Variants of an antibody Fv against a cyanobacterial ferredoxin domain

The starting design is an antibody Fv that sits mainly on the C-terminal stretch of its target, a (2Fe-2S) ferredoxin domain-containing protein from Cyanobacteriota. Every structure and binding effect here is computed, not measured.

Target: MESSRQVLVCQYVNCQSSGSEAVLSAFRANPVAGVEVVASECQGQCSVGPTVRVLPDETWYCRVKPEDVIEIVDHHLWDGKPVERLLHPRFHPKF

Starting design: VH: EVQLVQSGAEVKKPGSSVKVSCKASGGTATRSFVSWVRQAPGQGLEWMGVIDVNKGLTNYAQKFQGRVTITADESTSTAYMELSSLRSEDTAVYYCARLNIGYGPENWGEYWGQGTLVTVSS VL: NFMLTQPHSVSESPGKTVTISCTRSSGSILRFGAQWYQQRPGSAPTTVIYDNDKRASGVPDRFSGSIDSSSNSASLTISGLKTEDEADYYCQSDDSSVALWVFGGGTKLTVL

The predicted pose of the binder on its target:
């Protein structure tokens, strides 16, 4: 079975100082069928870390804490309902 | 690199309408949002509204609700802003600002048009 | 809704460092984010800082952005100040729950 979805957890130094290693561990402790959890490098200066991206959904989460991971797993990854309070505000405006 | 080119300056009479265009060229994006922002002479920036280009959804600042209509034509990569019932205080430079979201850093960006002067005088 | 408050003007000498503040009246500026725009006389605004501290393409690294959660404010810092930095600077933040942008009143930077 091919993975149809990826969860990218930023491991850039600023994200790590904000606890992104624990966020990565929390995702890996809560596997979801068809979802690959990937440690990613940040391609620029990211101050809104820890950041989590869900592909191909194109969902951007910011300021994710380890305790938020269960909500993302249950609501987004299982139920298809993005966790709105964690969405990057400019990329996910609610109309 | 994305470039935004706006339609030319206009002189309008009170009570009429104006429609300003904003055409994008270059770049590749999976999602785009276009905001319209105006600046009266000697004043600051004032946000008017936004369109989600891909979904056609809009939101307008309360001040302009009922007078502004923002539209987009994906086939020509052009957004439009129409302001009706013009008054002298609507004299301003009107800017479009486009947020592109795409794969890779070169397809991410926020771009501004050159501005369109709209003068409302009798 | 909310307001963004900036100083009306700031000035500093070439080579020095200036900081422009932007205070959000309600709702977390850290959560909703802050952008900074530069507008030189007679020109369109250009993006300098987005997502709190990310520099737009082509912006020198002497421009930096930051957030102070305790005061609910954003700051734009320009080090090694040059005369070409003389411009109006606007902060911006949004309320994504209603797809709303708000600008600060703008700050005129004078380089003496």
């Amino acid at each position: 079975m091919e993975s149809s979805r990826q969860v990218l957890v930023c491991q850039y130094v600023n994200c790590q100082s904000s606890g992104s290693e624990a966020v990565l561990s929390a995702f890996r402790a809560n596997p979801v069928a068809g979802v690959e959890v990937v440690a990613s490098e940040c391609q620029g200066q990211c101050s809104v870390g820890p950041t989590v991206r869900v592909l191909p959904d194109e969902t951007w989460y910011c300021r994710v804490k380890p305790e938020d991971v269960i909500e993302i797993v249950d609501h987004h990854l299982w139920d298809g309902k993005p966790v709105e309070r964690l969405l990057h505000p400019r990329f996910h405006p609610k109309f | 690199e994305v470039q935004l080119v706006q339609s030319g300056a206009e002189v309008k009479k009170p009570g009429s309408s104006v429609k300003v265009s904003c055409k994008a060229s270059g770049g590749t994006a999976t999602r785009s949002f276009v905001s319209w922002v105006r600046q009266a002479p000697g004043q600051g920036l004032e946000w008017m509204g936004v369109i989600d280009v891909n979904k056609g959804l809009t939101n307008y600042a309360q001040k302009f609700q009922g007078r502004v209509t923002i539209t987009a034509d994906e086939s020509t990569s052009t957004a439009y802003m129409e302001l009706s019932s013009l008054r002298s205080e609507d004299t301003a430079v009107y800017y479009c600002a486009r947020l592109n979201i795409g794969y890779g850093p070169e397809n991410w960006g926020e771009y501004w048009g050159q501005g369109t002067l709209v003068t409302v005088s009798s | 809704n909310f307001m963004l408050t900036q100083p009306h003007s700031v000035s500093e000498s070439p080579g020095k460092t200036v900081t422009i503040s932007c205070t959000r009246s309600s709702g977390s500026i850290l959560r909703f984010g802050a952008q900074w725009y530069q507008q030189r006389p007679g020109s369109a605004p250009t993006t300098v800082i987005y997502d709190n501290d990310k520099r737009a393409s082509g912006v020198p690294d002497r421009f930096s952005g930051s957030i102070d959660s305790s005061s609910n404010s954003a700051s734009l810092t320009i080090s090694g100040l040059k005369t070409e930095d003389e411009a109006d600077y606007y902060c911006q933040s949004d309320d994504s729950s209603v797809a709303l942008w708000v600008f600060g009143g703008g700050t005129k930077l004078t380089v003496l």

Binder residues are labelled HC (heavy chain) or LC (light chain), and unlabelled residues are the target's. Numbering is sequential along each chain, not by an antibody scheme. HC loops surround Phe91 and Phe95, and HC Glu110 forms a salt bridge with Arg90. LC CDR3 pairs with the Lys94 backbone, while LC CDR2 reaches Ser47.

Trial 1 changes LC Asp51 to Arg and LC Asp53 to Asn. The first aspartate hydrogen-bonds to Ser47 and His88, and the second grazes Ser47. The variant ranks far worse and has no reliable pose. A long, positive side chain may fit poorly this close to Arg90.

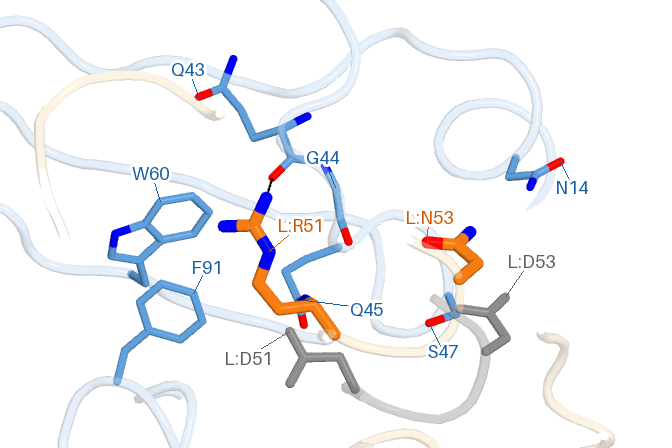
LC Asp51 to Arg and LC Asp53 to Asn near Gln45 and Ser47, with old side chains gray, new ones orange and target residues blue. Here and below, any dashes link polar atoms that lie close in one sampled model; only those that persist from model to model count as bonds in the text.

Trial 2 takes LC Ser96 to Gly and LC Ser97 to Arg. The former rests on Pro89 and bonds backbone to backbone with Lys94, which the latter only brushes. This pair is expected to hurt. Its placement is uncertain, though glycine could loosen the loop and arginine could repel Lys94.

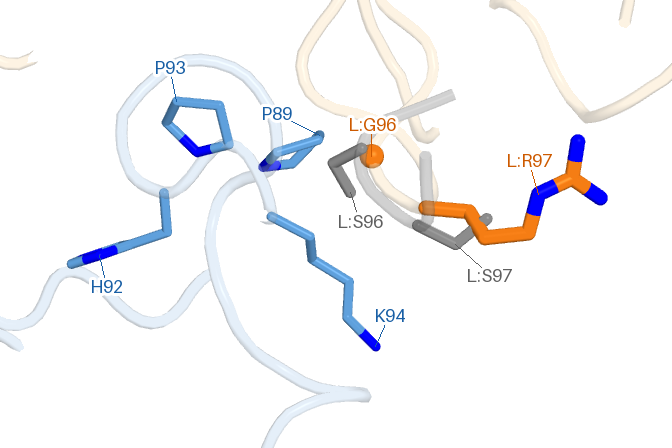
LC Ser96 to Gly and LC Ser97 to Arg beside Pro89 and Lys94.

Trial 3 pairs HC Asn59 to Glu with LC Gln35 to Val, replacing residues that lie against Phe95 and Arg90, respectively. It ranks worse. Without a dependable pose, the contacts cannot say why.

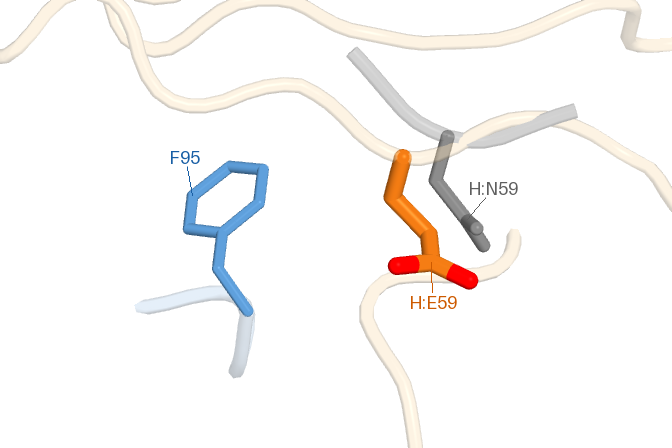
HC Asn59 to Glu beside Phe95.

Trial 4 changes LC Phe32 to Glu and LC Lys54 to Asp. The phenylalanine hardly meets Pro89, and the lysine has no lasting contact. The result ranks far better and becomes the current lead. LC Asp54 sits against Ser47 and hydrogen-bonds to it, while LC Glu32 stays peripheral. HC Phe33 gains Phe91, and LC Leu30 loosens from Arg63. The new bond and added negative charge near a basic surface plausibly help, but neither mutation is tested alone.

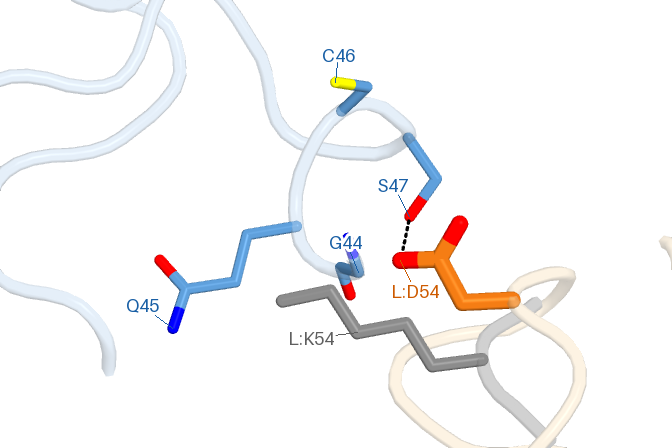
LC Lys54 to Asp beside Cys46 and Ser47.

Trial 5 makes LC Leu30 to Tyr, at a faint Arg63 contact, and LC Ala99 to Leu, where alanine touches Phe95 and shares a backbone bond with Lys94. These are expected to hurt greatly. No clear pose emerges, and crowding by the larger side chains is one possible cause.

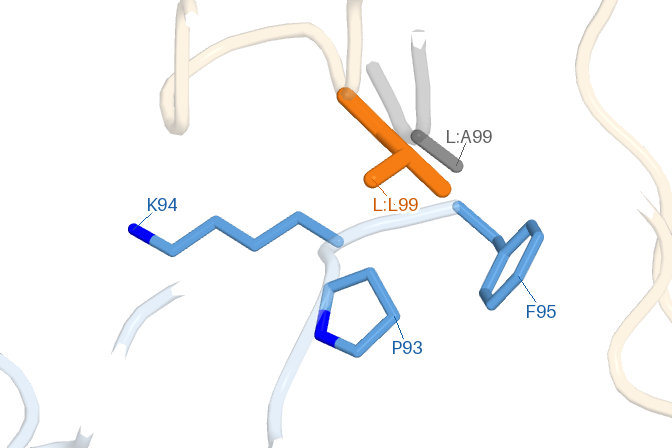
LC Ala99 to Leu near Lys94 and Phe95.

Trial 6 combines HC Trp108 to Met with LC Asp53 to Ser. The tryptophan covers Gln45, Trp60 and Phe91, and the aspartate hydrogen-bonds to Ser47. The pair ranks better and is carried forward in the current lead. Methionine keeps both aromatic contacts, while serine only skims Ser47. LC Asp54 gains a bond to the Ser47 backbone, and LC Gln92 gains one to Arg90. The smaller residues may let their neighbours settle.

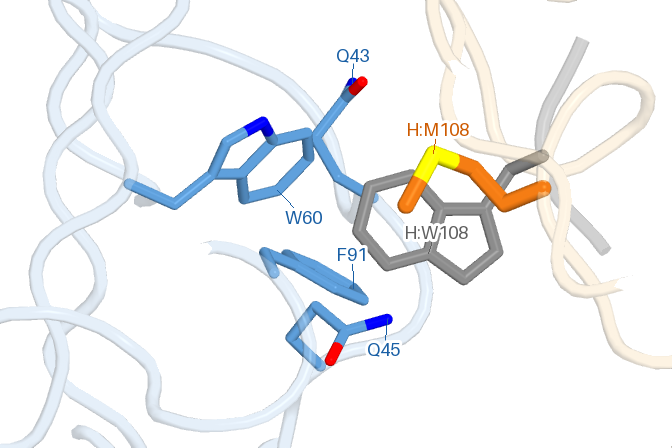
HC Trp108 to Met among Gln45, Trp60 and Phe91.

Trial 7 tries LC Ser53 to Thr, at that slight Ser47 contact, and LC Ala99 to Arg, at Lys94 and Phe95. It ranks far worse. Threonine changes little. Arginine lies on Pro93 and Phe95 but loses the Lys94 backbone bond, and both bonds gained in trial 6 vanish. Its bulk probably shifts the loop.

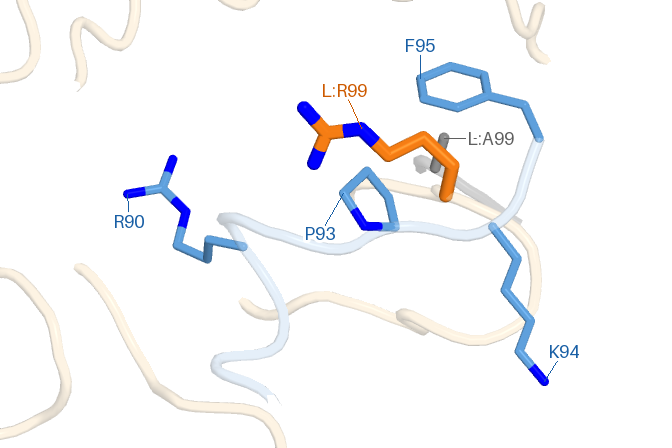
LC Ala99 to Arg near Pro93, Lys94 and Phe95.

Trial 8 changes HC Arg31 to Tyr and HC Ile101 to Leu. Arginine grazes Glu58, and isoleucine contacts Trp60 and Phe91. The ranking hardly moves, so the current lead stays. Tyrosine rests on Glu58 while leucine keeps only Phe91, perhaps an even trade.

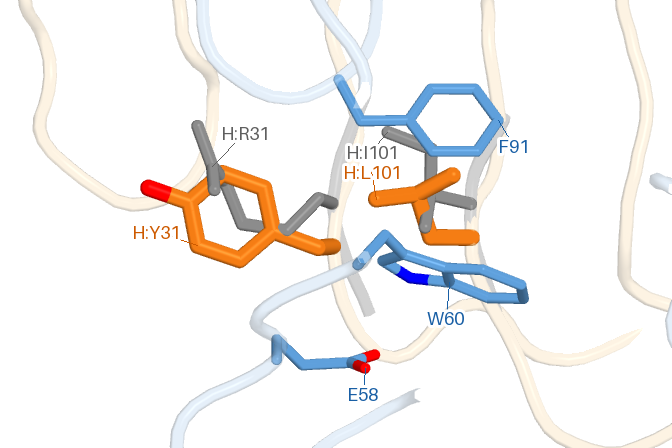
HC Arg31 to Tyr and HC Ile101 to Leu with Glu58, Trp60 and Phe91.

Trial 9 takes HC Pro105 to Leu and LC Val98 to Gln. Proline just reaches Cys42 and Gln43, as valine does Lys94. The predicted effect is neutral, and neither is kept. Leucine leans on Gln43 and glutamine stays marginal, suggesting tolerant edge positions.

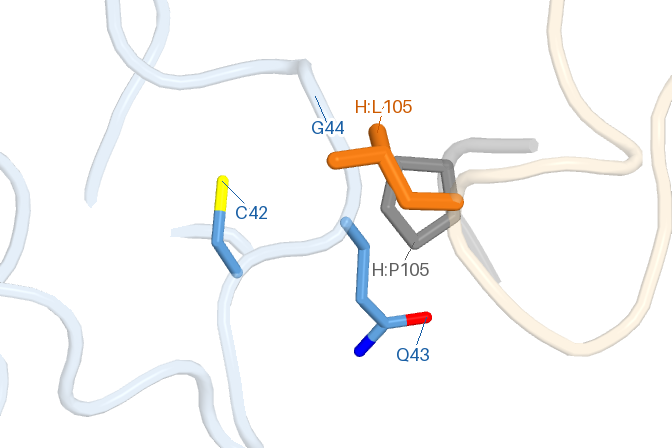
HC Pro105 to Leu beside Cys42 and Gln43.

Trial 10 makes HC Val50 to Tyr, at a Phe95 contact, and LC Asp94 to Glu, at a salt bridge with Arg90. The variant ranks worse. Tyrosine adds Pro93, but glutamate trades the bridge for a bond to the Arg90 backbone, and LC Gln92 loses its bond. The extra methylene may misplace the charge.

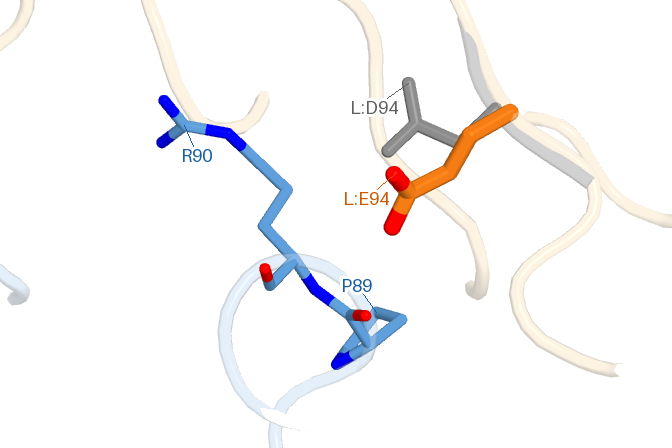
LC Asp94 to Glu beside Pro89 and Arg90.

Trial 11 joins HC Arg31 to His, on the fringe of Glu58, with LC Ala99 to Glu, at Lys94 and Phe95. The combination is expected to hurt. Histidine remains marginal and glutamate moves onto Pro93. Both Lys94 backbone bonds disappear, as do the links from LC Gln92 and LC Asp94 to Arg90, suggesting a displaced LC CDR3.

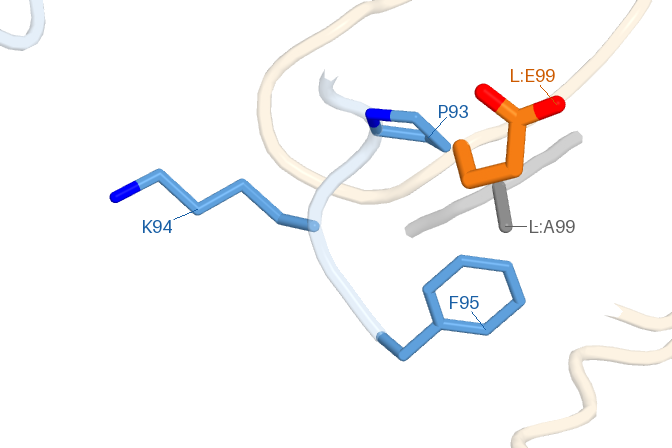
LC Ala99 to Glu near Pro93, Lys94 and Phe95.

Trial 12 changes LC Arg31 to Asp and LC Ser96 to Asp. Arginine skims Arg63, Glu84, Arg85 and Pro89, while serine holds Pro89 and the Lys94 backbone. This ranks worse. Both aspartates make only glancing contact, and LC Gln92 releases Arg90. Added negative charge apparently cannot replace a close fit.

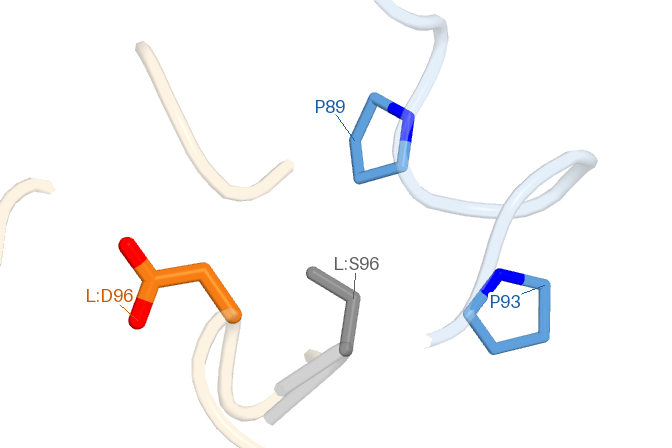
LC Ser96 to Asp near Pro89 and Pro93.

Trial 13 tests HC Asn59 to Tyr, against Phe95, and LC Asp51 to Thr, where aspartate meets Ser47, Val48 and His88. It ranks about level and is not adopted. Tyrosine retains Phe95, and LC Ala99 gains Pro93. Threonine keeps the backbone-mediated bond to Ser47 and swaps the other contacts for a bond to Gln45, so an acid seems optional here.

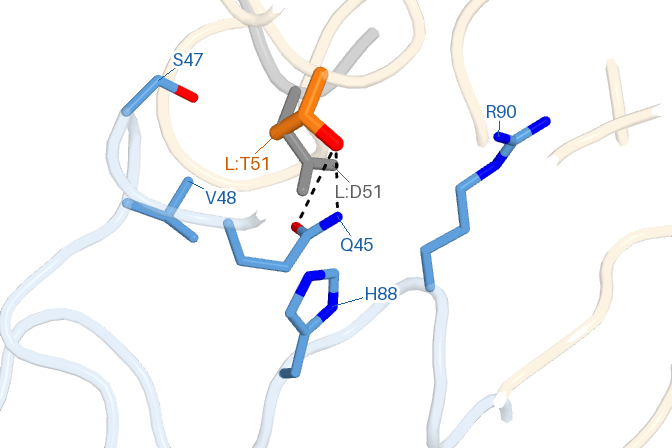
LC Asp51 to Thr among Gln45, Ser47 and His88.

Trial 14 takes LC Gln92 to Tyr and LC Ser96 to Ile. Glutamine bonds to Arg90, and serine engages Pro89 and Lys94. The mutations are expected to hurt badly. Isoleucine preserves serine's contacts and adds His92, but tyrosine finds no stable partner, and Arg90 switches its salt bridge from LC Asp94 to LC Asp51. That disturbance is a likely cost.

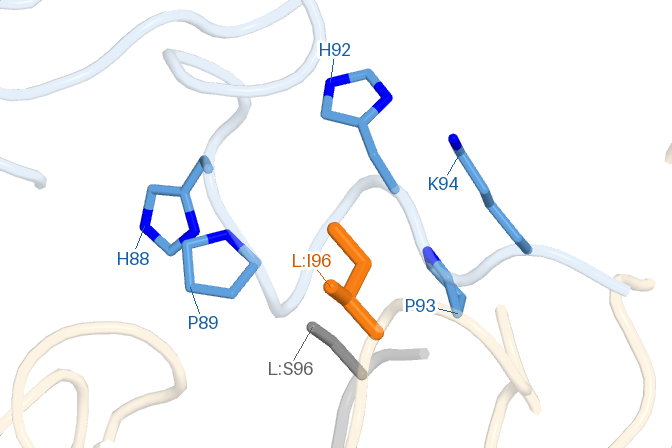
LC Ser96 to Ile with Pro89, His92 and Lys94.

Trial 15 combines HC Arg31 to Tyr with HC Thr58 to Leu, at slight contacts with Glu58 and Phe95, respectively. The ranking is essentially unchanged, and the current lead stands. Tyrosine again settles on Glu58, seemingly to little benefit, and leucine stays peripheral.

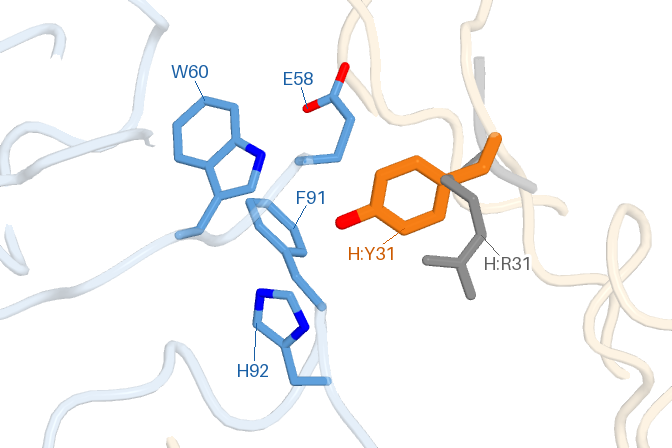
HC Arg31 to Tyr near Glu58 and Trp60.

Trial 16 makes LC Asp54 to Asn and LC Ser96 to Asp. The original aspartate bonds to the Ser47 side chain and the Cys46 and Ser47 backbone, while serine holds Pro89 and Lys94. The pair ranks worse. Asparagine keeps only the side-chain bond, and LC Asp96 disengages. Either loss could be responsible.

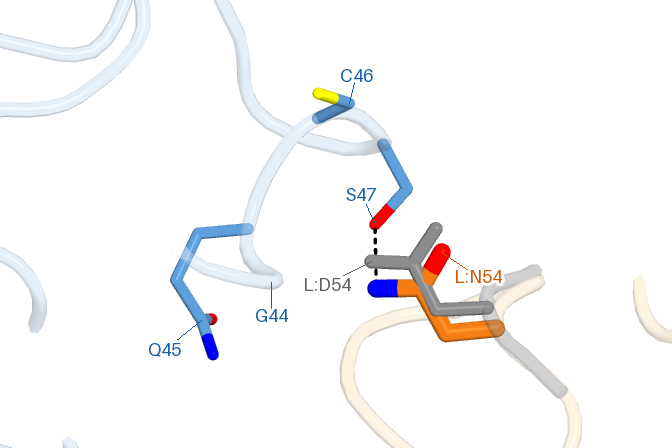
LC Asp54 to Asn beside Cys46 and Ser47.

Trial 17 changes HC Glu110 to Trp, at a salt bridge with Arg90, and LC Ala99 to Glu, at Lys94 and Phe95. It ranks far worse. Tryptophan merely lies against Arg90, which loses LC Gln92 and takes up bonds with LC Gln35 and LC Asp51. LC Glu99 keeps the Lys94 bond this time, so the missing bridge may explain much of the drop.

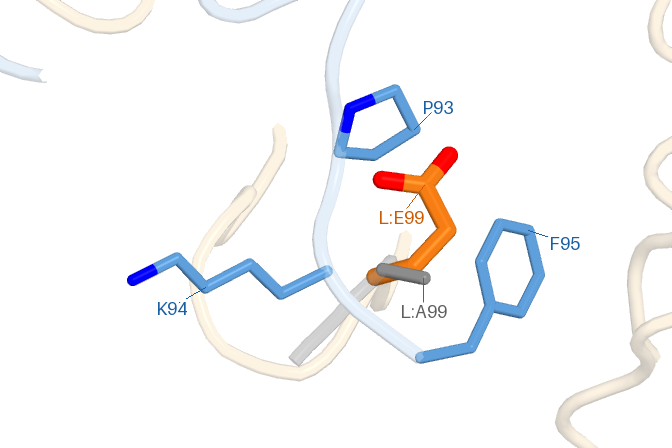
LC Ala99 to Glu with Pro93, Lys94 and Phe95.

Trial 18 pairs HC Asp52 to Asn with HC Leu99 to Arg, replacing residues that touch Phe95 and Phe91, respectively. This is expected to hurt. Asparagine retains Phe95, but arginine leaves Phe91 and presses on Arg90, which abandons LC Gln92 and LC Asp94 for LC Asp51. Repulsion between like charges is the probable cause.

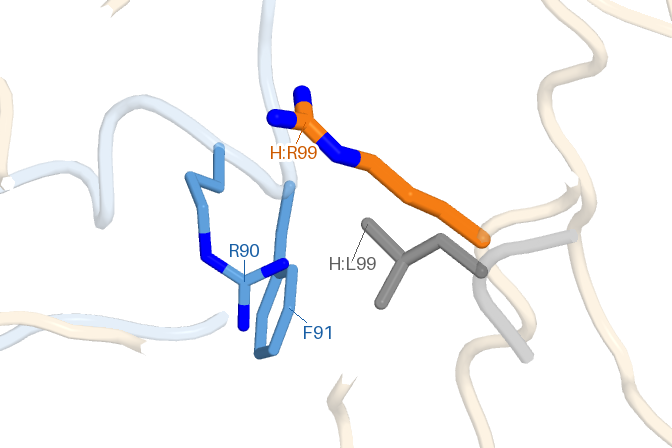
HC Leu99 to Arg beside Arg90 and Phe91.

The best design overall comes from trial 6 and carries HC Met108, LC Glu32, LC Ser53 and LC Asp54. It ranks far better than the start, with moderate confidence in its predicted interface.

Final design: VH: EVQLVQSGAEVKKPGSSVKVSCKASGGTATRSFVSWVRQAPGQGLEWMGVIDVNKGLTNYAQKFQGRVTITADESTSTAYMELSSLRSEDTAVYYCARLNIGYGPENMGEYWGQGTLVTVSS VL: NFMLTQPHSVSESPGKTVTISCTRSSGSILREGAQWYQQRPGSAPTTVIYDNSDRASGVPDRFSGSIDSSSNSASLTISGLKTEDEADYYCQSDDSSVALWVFGGGTKLTVL

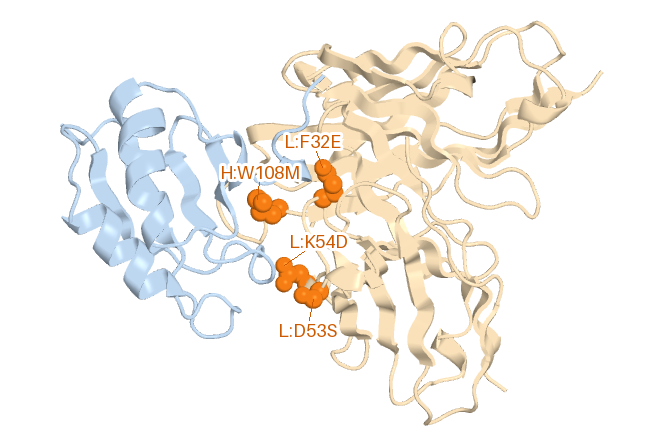
The final complex, with the target pale blue, the binder pale orange and side chains that differ from the start as orange spheres.

The predictions favor a binder that surrounds Arg90 with acids at HC 110 and LC 94 and an amide at LC 92. They favor hydrophobic HC Leu99, HC Ile101 and HC Met108 over the Trp60 and Phe91 patch, with HC Phe33 and HC CDR2 around Phe95. Small LC Ser96 and LC Ala99 suit backbone pairing with Lys94, and aspartate at LC 54 suits the Cys46 and Ser47 loop. Because the mutations come in pairs, these preferences are inferences. The modelled results argue against arginine near Arg90, a longer acid at LC 94, aromatic replacements for Arg90's polar partners, and bulky or charged side chains at LC 96 and LC 99.